# A minibinder for an extradiol dioxygenase

The target is an extradiol dioxygenase from Agromyces intestinalis.

Target sequence: MPTNRATDRPLAAPTLHHTTFTTLRLDEMVEWYGVALGLYPAFHGEDAAWLTNDAANHRIALLSPPGLKHPVDKGHSTGIHHTAFEFETFDQWLNNYIRLRDRGITPFLYLDHGITMSVYYQDPDGNGVEIQVDCFGNWRDSSQWINSALEFAENPIGTWFDPEKLVEAREQGLTFQEIHEKARAGEYVPDEIPKDIFLPELY

Starting binder sequence: MKKRIRYFFSQYDEETGEYYLFDPEEGISYNLEDGSESEAKPFELGLQPADDVPDELAERAEEIIERVVGDDDDYEVRWLFRRRR

A model of the two together, with the target as the first chain:
């Protein structure tokens, strides 16, 4: 007989609730996430802040305990590479890019991953922040595309795009689906690919 | 001594076209059109961040901030999503 002592104790998987960063730049970080993502502090103290924009009491927590030091070589150390936030619609995502650009906040990486249209920013501590929109409008279809599409199997990283070319295409009346198909085809590739960005090689 | 920063956030209701000012410290949203107050967070009212509060409503938001903070020297006020032009 199997050794299962918890037949009347149902199991469940947890959901991701929040991530916590330590920082020497507490107020600067609160402001950045407020400007970039519309997060507000559900709690803001001298050495901590809980940031959110939904029913969860925090999605990003910030701690500034005594004795912190700046990292010596953050770009070549293990840790969290980035966090990711998603918009429901392409227009929300694109309008947020435009808004941040107009405030002098620009991304350093811009990829059509096949499943998402994505731009990457750095917060004041240099943490990566990905802002994305699902290219299928829901996780079920995008997940199914990952599992079955030859295009993904051949290029799981995706294709560079120039965000300004997307802005122009949308102003000309192209739909998100049309823009995504053209981006995947390489029609929006930047004039110069950023040189200091390492992307994993396929295989 | 370092002043505490008191944040206020502009918000917008896409369904009604109305603007709000949110005070996260008190948990109060102020309707800038009629001055009403709600002990509600933006997501509870279905609000989105606003970047372009009209000048007349911006003046009302400044009046609310002055009323809430007043002459409290312990605070430096930061209003996020204020009109950028």
């Amino acid at each position: 007989m199997p050794t299962n002592r918890a037949t009347d104790r149902p199991l469940a998987a947890p959901t991701l609730h929040h991530t916590t960063f330590t920082t020497l730049r507490l107020d600067e970080m609160v402001e950045w996430y407020g400007v970039a993502l519309g997060l507000y502090p559900a709690f803001h103290g001298e050495d901590a802040a809980w940031l959110t924009n939904d029913a969860a009491n925090h999605r990003i927590a910030l701690l500034s305990p005594p004795g912190l030091k700046h990292p010596v070589d953050k770009g070549h150390s293990t840790g969290i590479h980035h966090t990711a936030f998603e918009f429901e619609t392409f227009d929300q995502w694109l309008n947020n890019y435009i808004r941040l650009r107009d405030r002098g906040i620009t991304p350093f990486l811009y990829l059509d991953h096949g499943i998402t249209m994505s731009v990457y920013y750095q917060d004041p501590d240099g943490n990566g922040v990905e802002i994305q929109v699902d290219c299928f409008g829901n996780w079920r279809d995008s997940s199914q595309w990952i599992n079955s599409a030859l295009e993904f199997a051949e290029n799981p990283i995706g294709t560079w795009f120039d965000p300004e070319k997307l802005v122009e295409a949308r102003e000309q009346g192209l739909t998100f689906q049309e823009i995504h198909e053209k981006a995947r085809a390489g029609e929006y590739v930047p004039d110069e690919i950023p040189k200091d960005i390492f992307l994993p090689e396929l295989y | 001594m370092k002043k505490r920063i008191r944040y206020f956030f502009s918000q917008y209701d896409e369904e009604t076209g109305e603007y709000y000012l949110f005070d996260p410290e008190e948990g109060i949203s102020y309707n800038l059109e009629d001055g009403s107050e709600s002990e509600a967070k933006p997501f509870e009212l279905g609000l989105q961040p606003a970047d372009d509060v009209p000048d007349e409503l911006a003046e009302r938001a400044e009046e609310i901030i002055e009323r809430v903070v007043g002459d409290d020297d312990d605070y430096e006020v930061r209003w996020l999503f204020r009109r950028r032009r």

The structures here are models, so every effect on binding is a prediction rather than a measurement.

## The binder's fourth strand and the surface around target Y40

The first candidate carries G35L, replacing a fourth-strand glycine that has no stable contact with the target. The binder bearing it is predicted to engage the target far less tightly than its parent, the starting design. The model cannot place it reliably, and no contact of the glycine explains why.

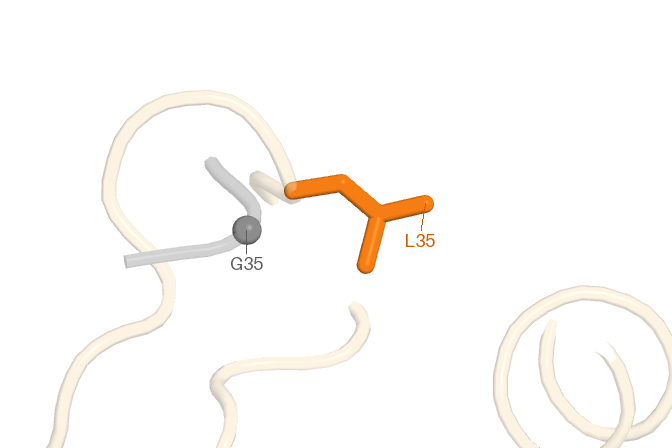
G35L, with the old side chain gray and the new one orange; target residues, blue in these close-ups, are too distant to appear. The close-ups each come from a single predicted structure, whose polar contacts are dashed; the text goes by what most predictions agree on, which may be fewer bonds.

Next come Y7F, F22L, F43W and R78K. Binder Y7 lies against target V30, E31 and H44, F22 against target Y40, and F43 against target D54 and A55, while R78 forms a salt bridge with target E31. Relative to the parent, the mutations make the modelled interaction neither stronger nor weaker, and they are set aside. Each new residue keeps its predecessor's partners, which probably explains the tolerance. The tryptophan also reaches target N53 and hydrogen-bonds to the D54 backbone, without net gain.

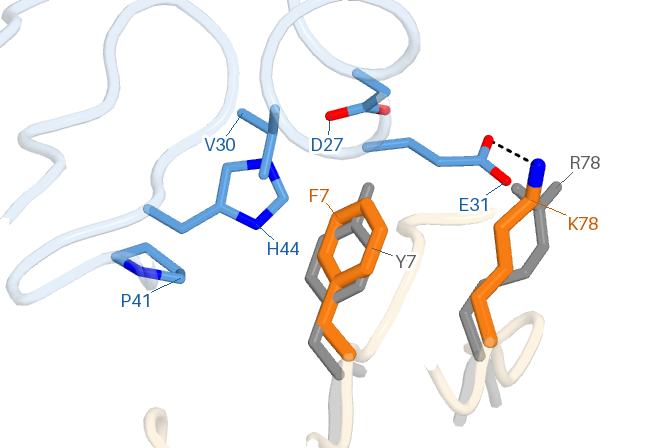
Y7F and R78K beside target D27, V30, E31, P41 and H44.

Another candidate combines P24Q, F43Q, L80R and F81L. Binder P24 touches target P41, F43 meets the target's D54 loop, and L80 and F81 cover target G34, with F81 extending to V35, G38 and R99. Predicted binding is severely impaired, and no trustworthy complex emerges. Putting polar groups at nonpolar packing positions may be responsible, but no mutation can be singled out.

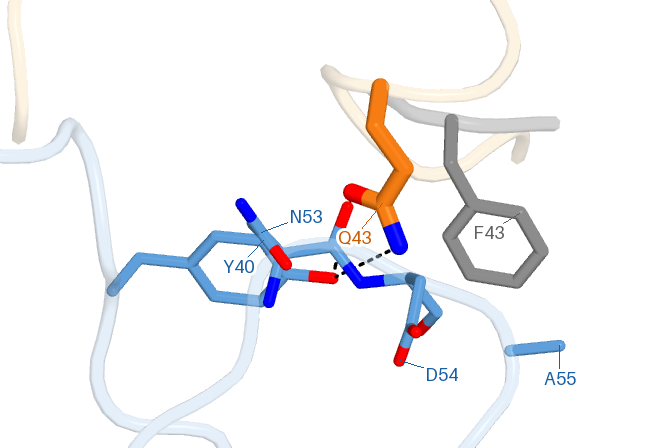
F43Q near target Y40, N53, D54 and A55.

F9Y, E25Y, F43H and R78K follow. Binder F9, on the first strand, rests on target Y40 and P41, and loop residue E25 has no regular partner. F43 contacts target D54 and A55, and R78 pairs with target E31. As far as predicted binding goes, the set is beneficial, and this candidate becomes the parent. The new Y25 packs against target H44 and hydrogen-bonds to it, while the other positions keep their partners. That added contact is a plausible source of the gain, although E25Y is not tested alone.

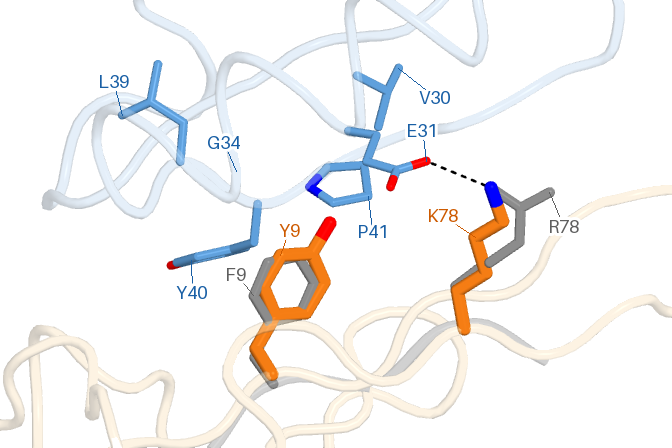
F9Y and R78K with target V30, E31, G34, L39, Y40 and P41.

## The binder's loops and the target's helices

K2M changes a lysine near the binder's amino terminus that only grazes target D27. With it, the binder appears in the model to bind about as tightly, and the parent stays. The methionine finds no lasting contact, suggesting that this position contributes little. Elsewhere, binder H43 gains a hydrogen bond to the target D54 backbone, and binder D51 loses one to target R103.

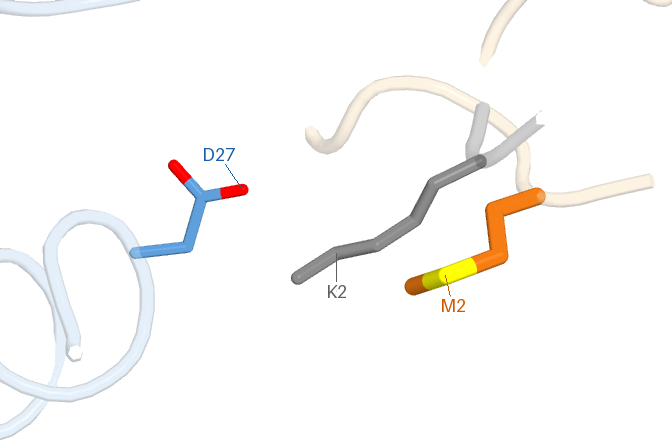
K2M next to target D27.

The next mutations are F22Y, P24V, K41R and R84S. Binder F22 and P24 both lean on target Y40, with P24 also on P41; binder K41 merely brushes Y40, and R84 has no steady partner. For binding to the target, the combination is predicted to be very harmful. The binder has no dependable placement, perhaps because several neighbours of target Y40 change shape or polarity at once.

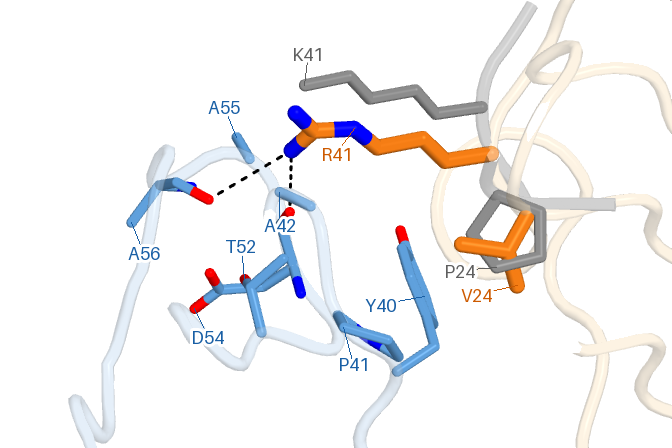
K41R and P24V near target Y40, P41, D54 and A55.

K2R, D51L, L80I and F81I mostly face the target's helices. Binder K2 skims target D27, and D51 lies on target R99 while holding R103 through a salt bridge and a backbone hydrogen bond. L80 covers target E31 and G34, and F81 covers target G34 and V35. This candidate is expected to engage the target less tightly than the parent. L51 contacts target N95 and R99 but releases R103, I80 sits on target G34 and V35, and I81 shifts to target R99. The lost charge pair or a poorer fit of the branched isoleucines could account for the decline.

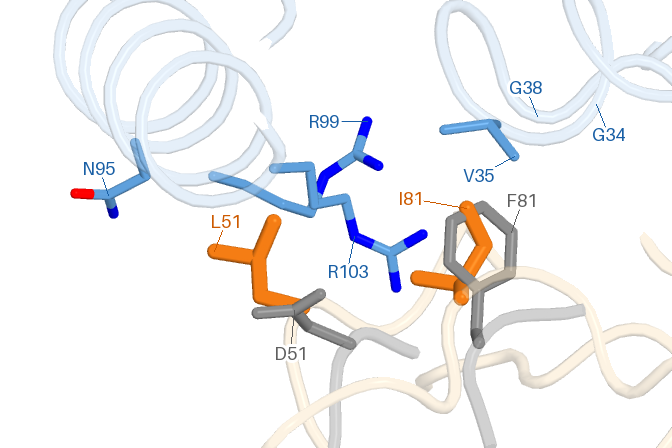
F81I and D51L with target G34, V35, G38, N95, R99 and R103.

P24M alone replaces the binder's loop proline that sits against target Y40 and P41. Relative to the parent, it makes the computed interaction much weaker, leaving no credible bound arrangement. Proline restricts the backbone and offers a compact nonpolar ring, so it probably both shapes this loop and fits the target. The earlier candidates with glutamine or valine here agree with that reading.

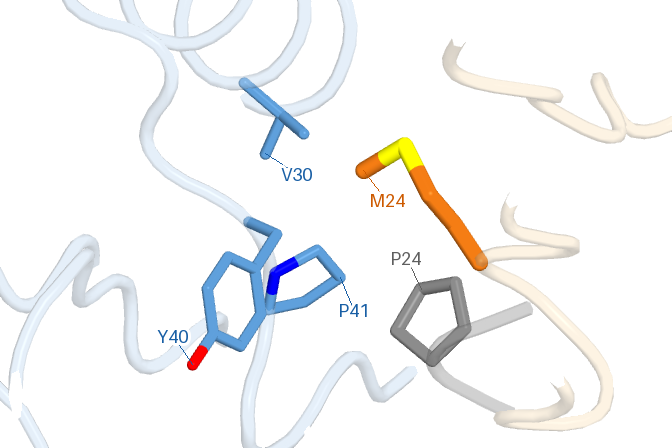
P24M beside target V30, Y40 and P41.

E14D, F22M, D52G and F81R come together. Binder loop residues E14 and D52 make no consistent contact, whereas F22 touches target Y40 and F81 touches target G34 and V35. Predicted binding is essentially preserved, and the parent is kept. M22 still packs against target Y40, as leucine does, so a nonpolar side chain seems sufficient. R81 trades its packing for a hydrogen bond from its backbone to target R103, which binder D51 loses. D14 just reaches target Q92.

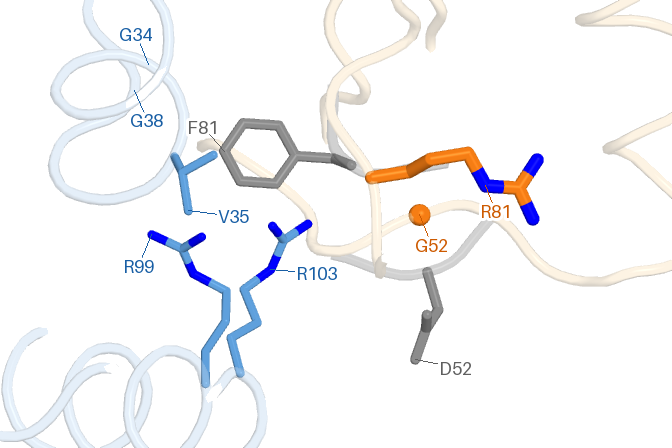
F81R and D52G with target G34, V35, G38, R99 and R103.

The following candidate has I5V, E14Y, P49A and L80S. Binder I5 rests on target D27, E14 is unengaged, P49 grazes target G38, and L80 lies over target E31 and G34. Where computed binding is concerned, these mutations are strongly detrimental. V5 loses its contact, S80 makes only a backbone hydrogen bond to target R103, and binder F81 leaves target G34 and V35. New contacts, including Y14 on target N95, do not compensate. A glycine leaves a shallow hollow on a helix, and uncovering the one at target G34 may be costly.

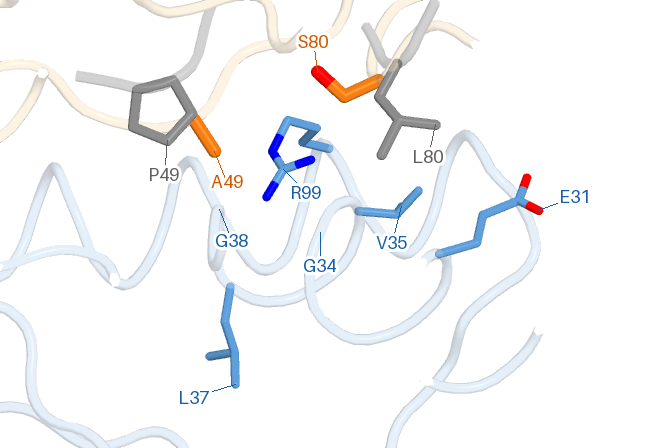
L80S and P49A near target E31, G34, V35, G38 and R99.

## The binder's sheet and the target's Y40 and D54 regions

Y7L, E26R, G35L and D72N are tried next. Of the old residues, only binder Y7 contacts the target, packing against V30, E31 and H44 and hydrogen-bonding to the D27 backbone. With these mutations, the modelled binder appears to bind more tightly, and all are carried forward. L7 scarcely reaches target V30, but binder I5 gains packing on target H44 and a backbone hydrogen bond to D27, and Y9 bonds to the target L39 backbone. A smaller residue at position 7 may let the first strand settle differently, though its effect is not isolated. Why G35L is tolerated here but not alone is unclear from the contacts.

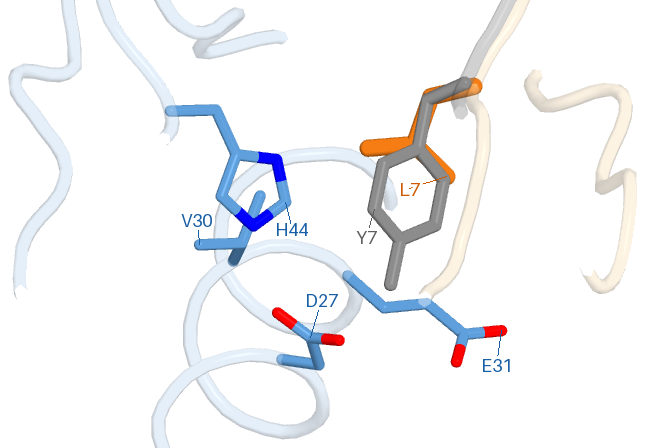
Y7L facing target D27, V30, E31 and H44.

H43Q replaces a binder histidine that lies on target D54 and A55 and hydrogen-bonds to the D54 backbone. The prediction is that this harms binding. Glutamine keeps that bond and adds another to target Y40, yet loses A55. Phenylalanine, tryptophan and histidine all cover that alanine, so a ring's packing seems to matter more than an extra hydrogen bond.

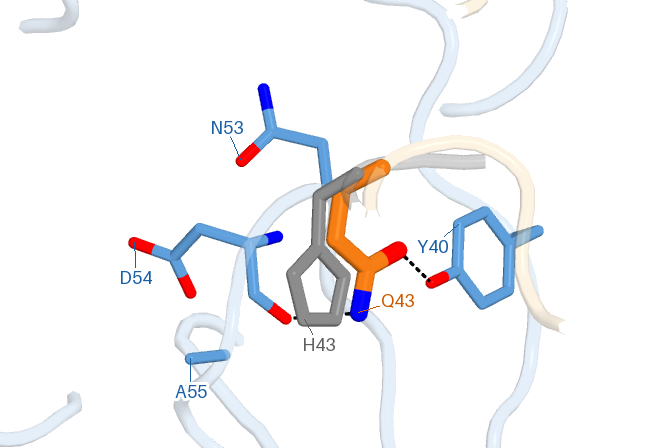
H43Q with target Y40, N53, D54 and A55.

E76T alters a glutamate on the binder's fifth strand with no persistent target contact. The resulting binder is predicted to engage the target about as tightly as the parent, which is retained. Threonine makes no contact either, probably explaining the indifference, although a few contacts lapse elsewhere.

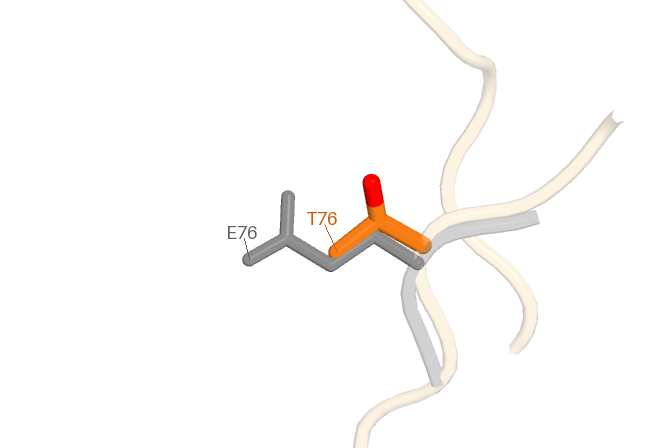
E76T, with no target residue close enough to draw.

Another candidate brings P42S, H43R, K78Y and F81R. Binder P42 sits on target Y40, H43 on target D54 and A55, and F81 on target G34, G38 and R99, while K78 pairs with target E31. Compared with the parent, the predicted interaction is far weaker, and the model settles on no reliable complex. Tyrosine cannot maintain the salt bridge, and the loop at positions 42 and 43 loses both rings. Either could matter, whereas F81R is tolerated in an earlier combination.

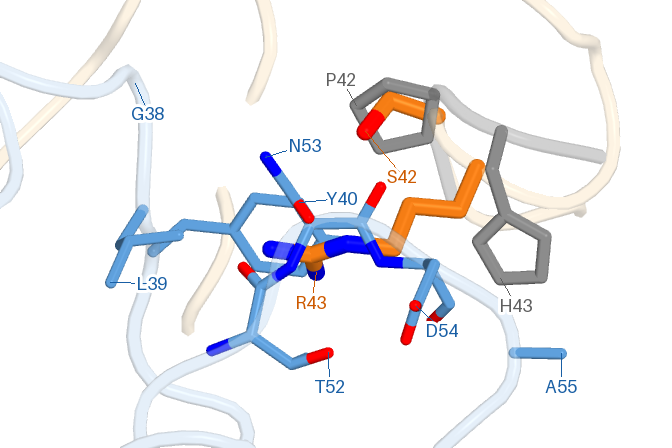
H43R and P42S laid onto the parent's pose, near target Y40, N53, D54 and A55.

Q11M changes a glutamine on the binder's first strand that has no regular target partner. Modelled binding improves, and this candidate becomes the parent. Methionine makes no stable contact itself. However, binder R4 gains a salt bridge to target D27 and a hydrogen bond to H44, while binder R84 approaches the similarly charged target R103. The benefit may come indirectly through R4, but the contacts do not show how.

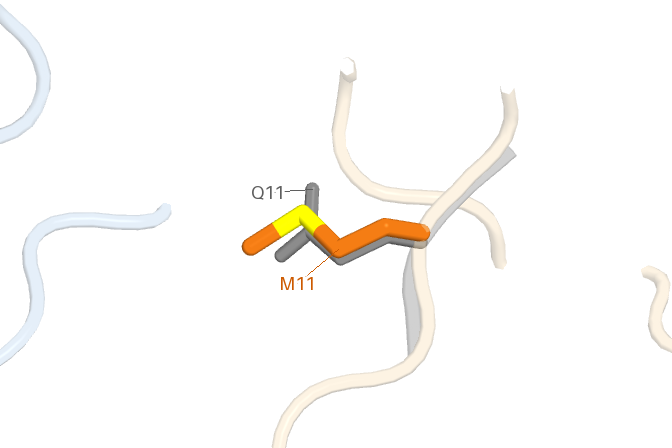
Q11M, with no target residue within drawing distance.

Y9D replaces the binder tyrosine that spans target L39, Y40 and P41 and hydrogen-bonds to the L39 backbone. As far as predicted binding goes, it is highly detrimental, and the parent stands. Aspartate only brushes target Y40. Phenylalanine and tyrosine both pack here, so the site probably needs a broad ring that a short, charged side chain cannot replace.

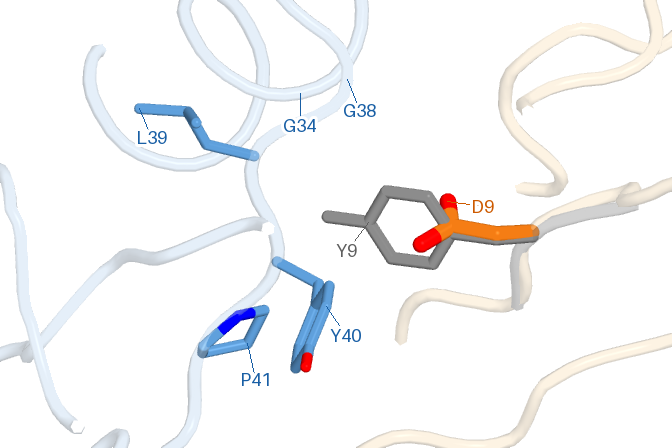
Y9D beside target G34, G38, L39, Y40 and P41.

## The interface as a whole

The best design carries Y7L, F9Y, Q11M, E25Y, E26R, G35L, F43H, D72N and R78K, and is predicted to bind far better than the starting binder.

Final sequence: MKKRIRLFYSMYDEETGEYYLFDPYRGISYNLEDLSESEAKPHELGLQPADDVPDELAERAEEIIERVVGDNDDYEVKWLFRRRR

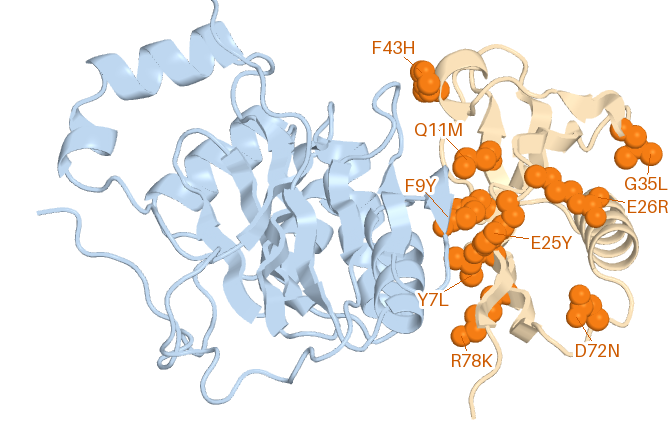
The final complex, with the target pale blue, the binder pale orange and side chains that differ from the start as orange spheres.

The predictions favor a binder that surrounds target Y40 and P41 with an aromatic residue at position 9, proline at 24 and a nonpolar side chain at 22, and lays a ring at 43 over target D54 and A55. Single mutations support the choices at 9, 24 and 43.

On less direct evidence, they favor tyrosine at binder position 25 for target H44, arginine at 4 and isoleucine at 5 for target D27, a positive charge at 78 for target E31, and leucine at 80 over target G34. Binder positions 2 and 76 seem permissive, and position 7 need not be aromatic. The changes to avoid are replacing the proline at 24 and trading packed rings or the leucine at 80 for small polar side chains, even when the trade offers a new hydrogen bond.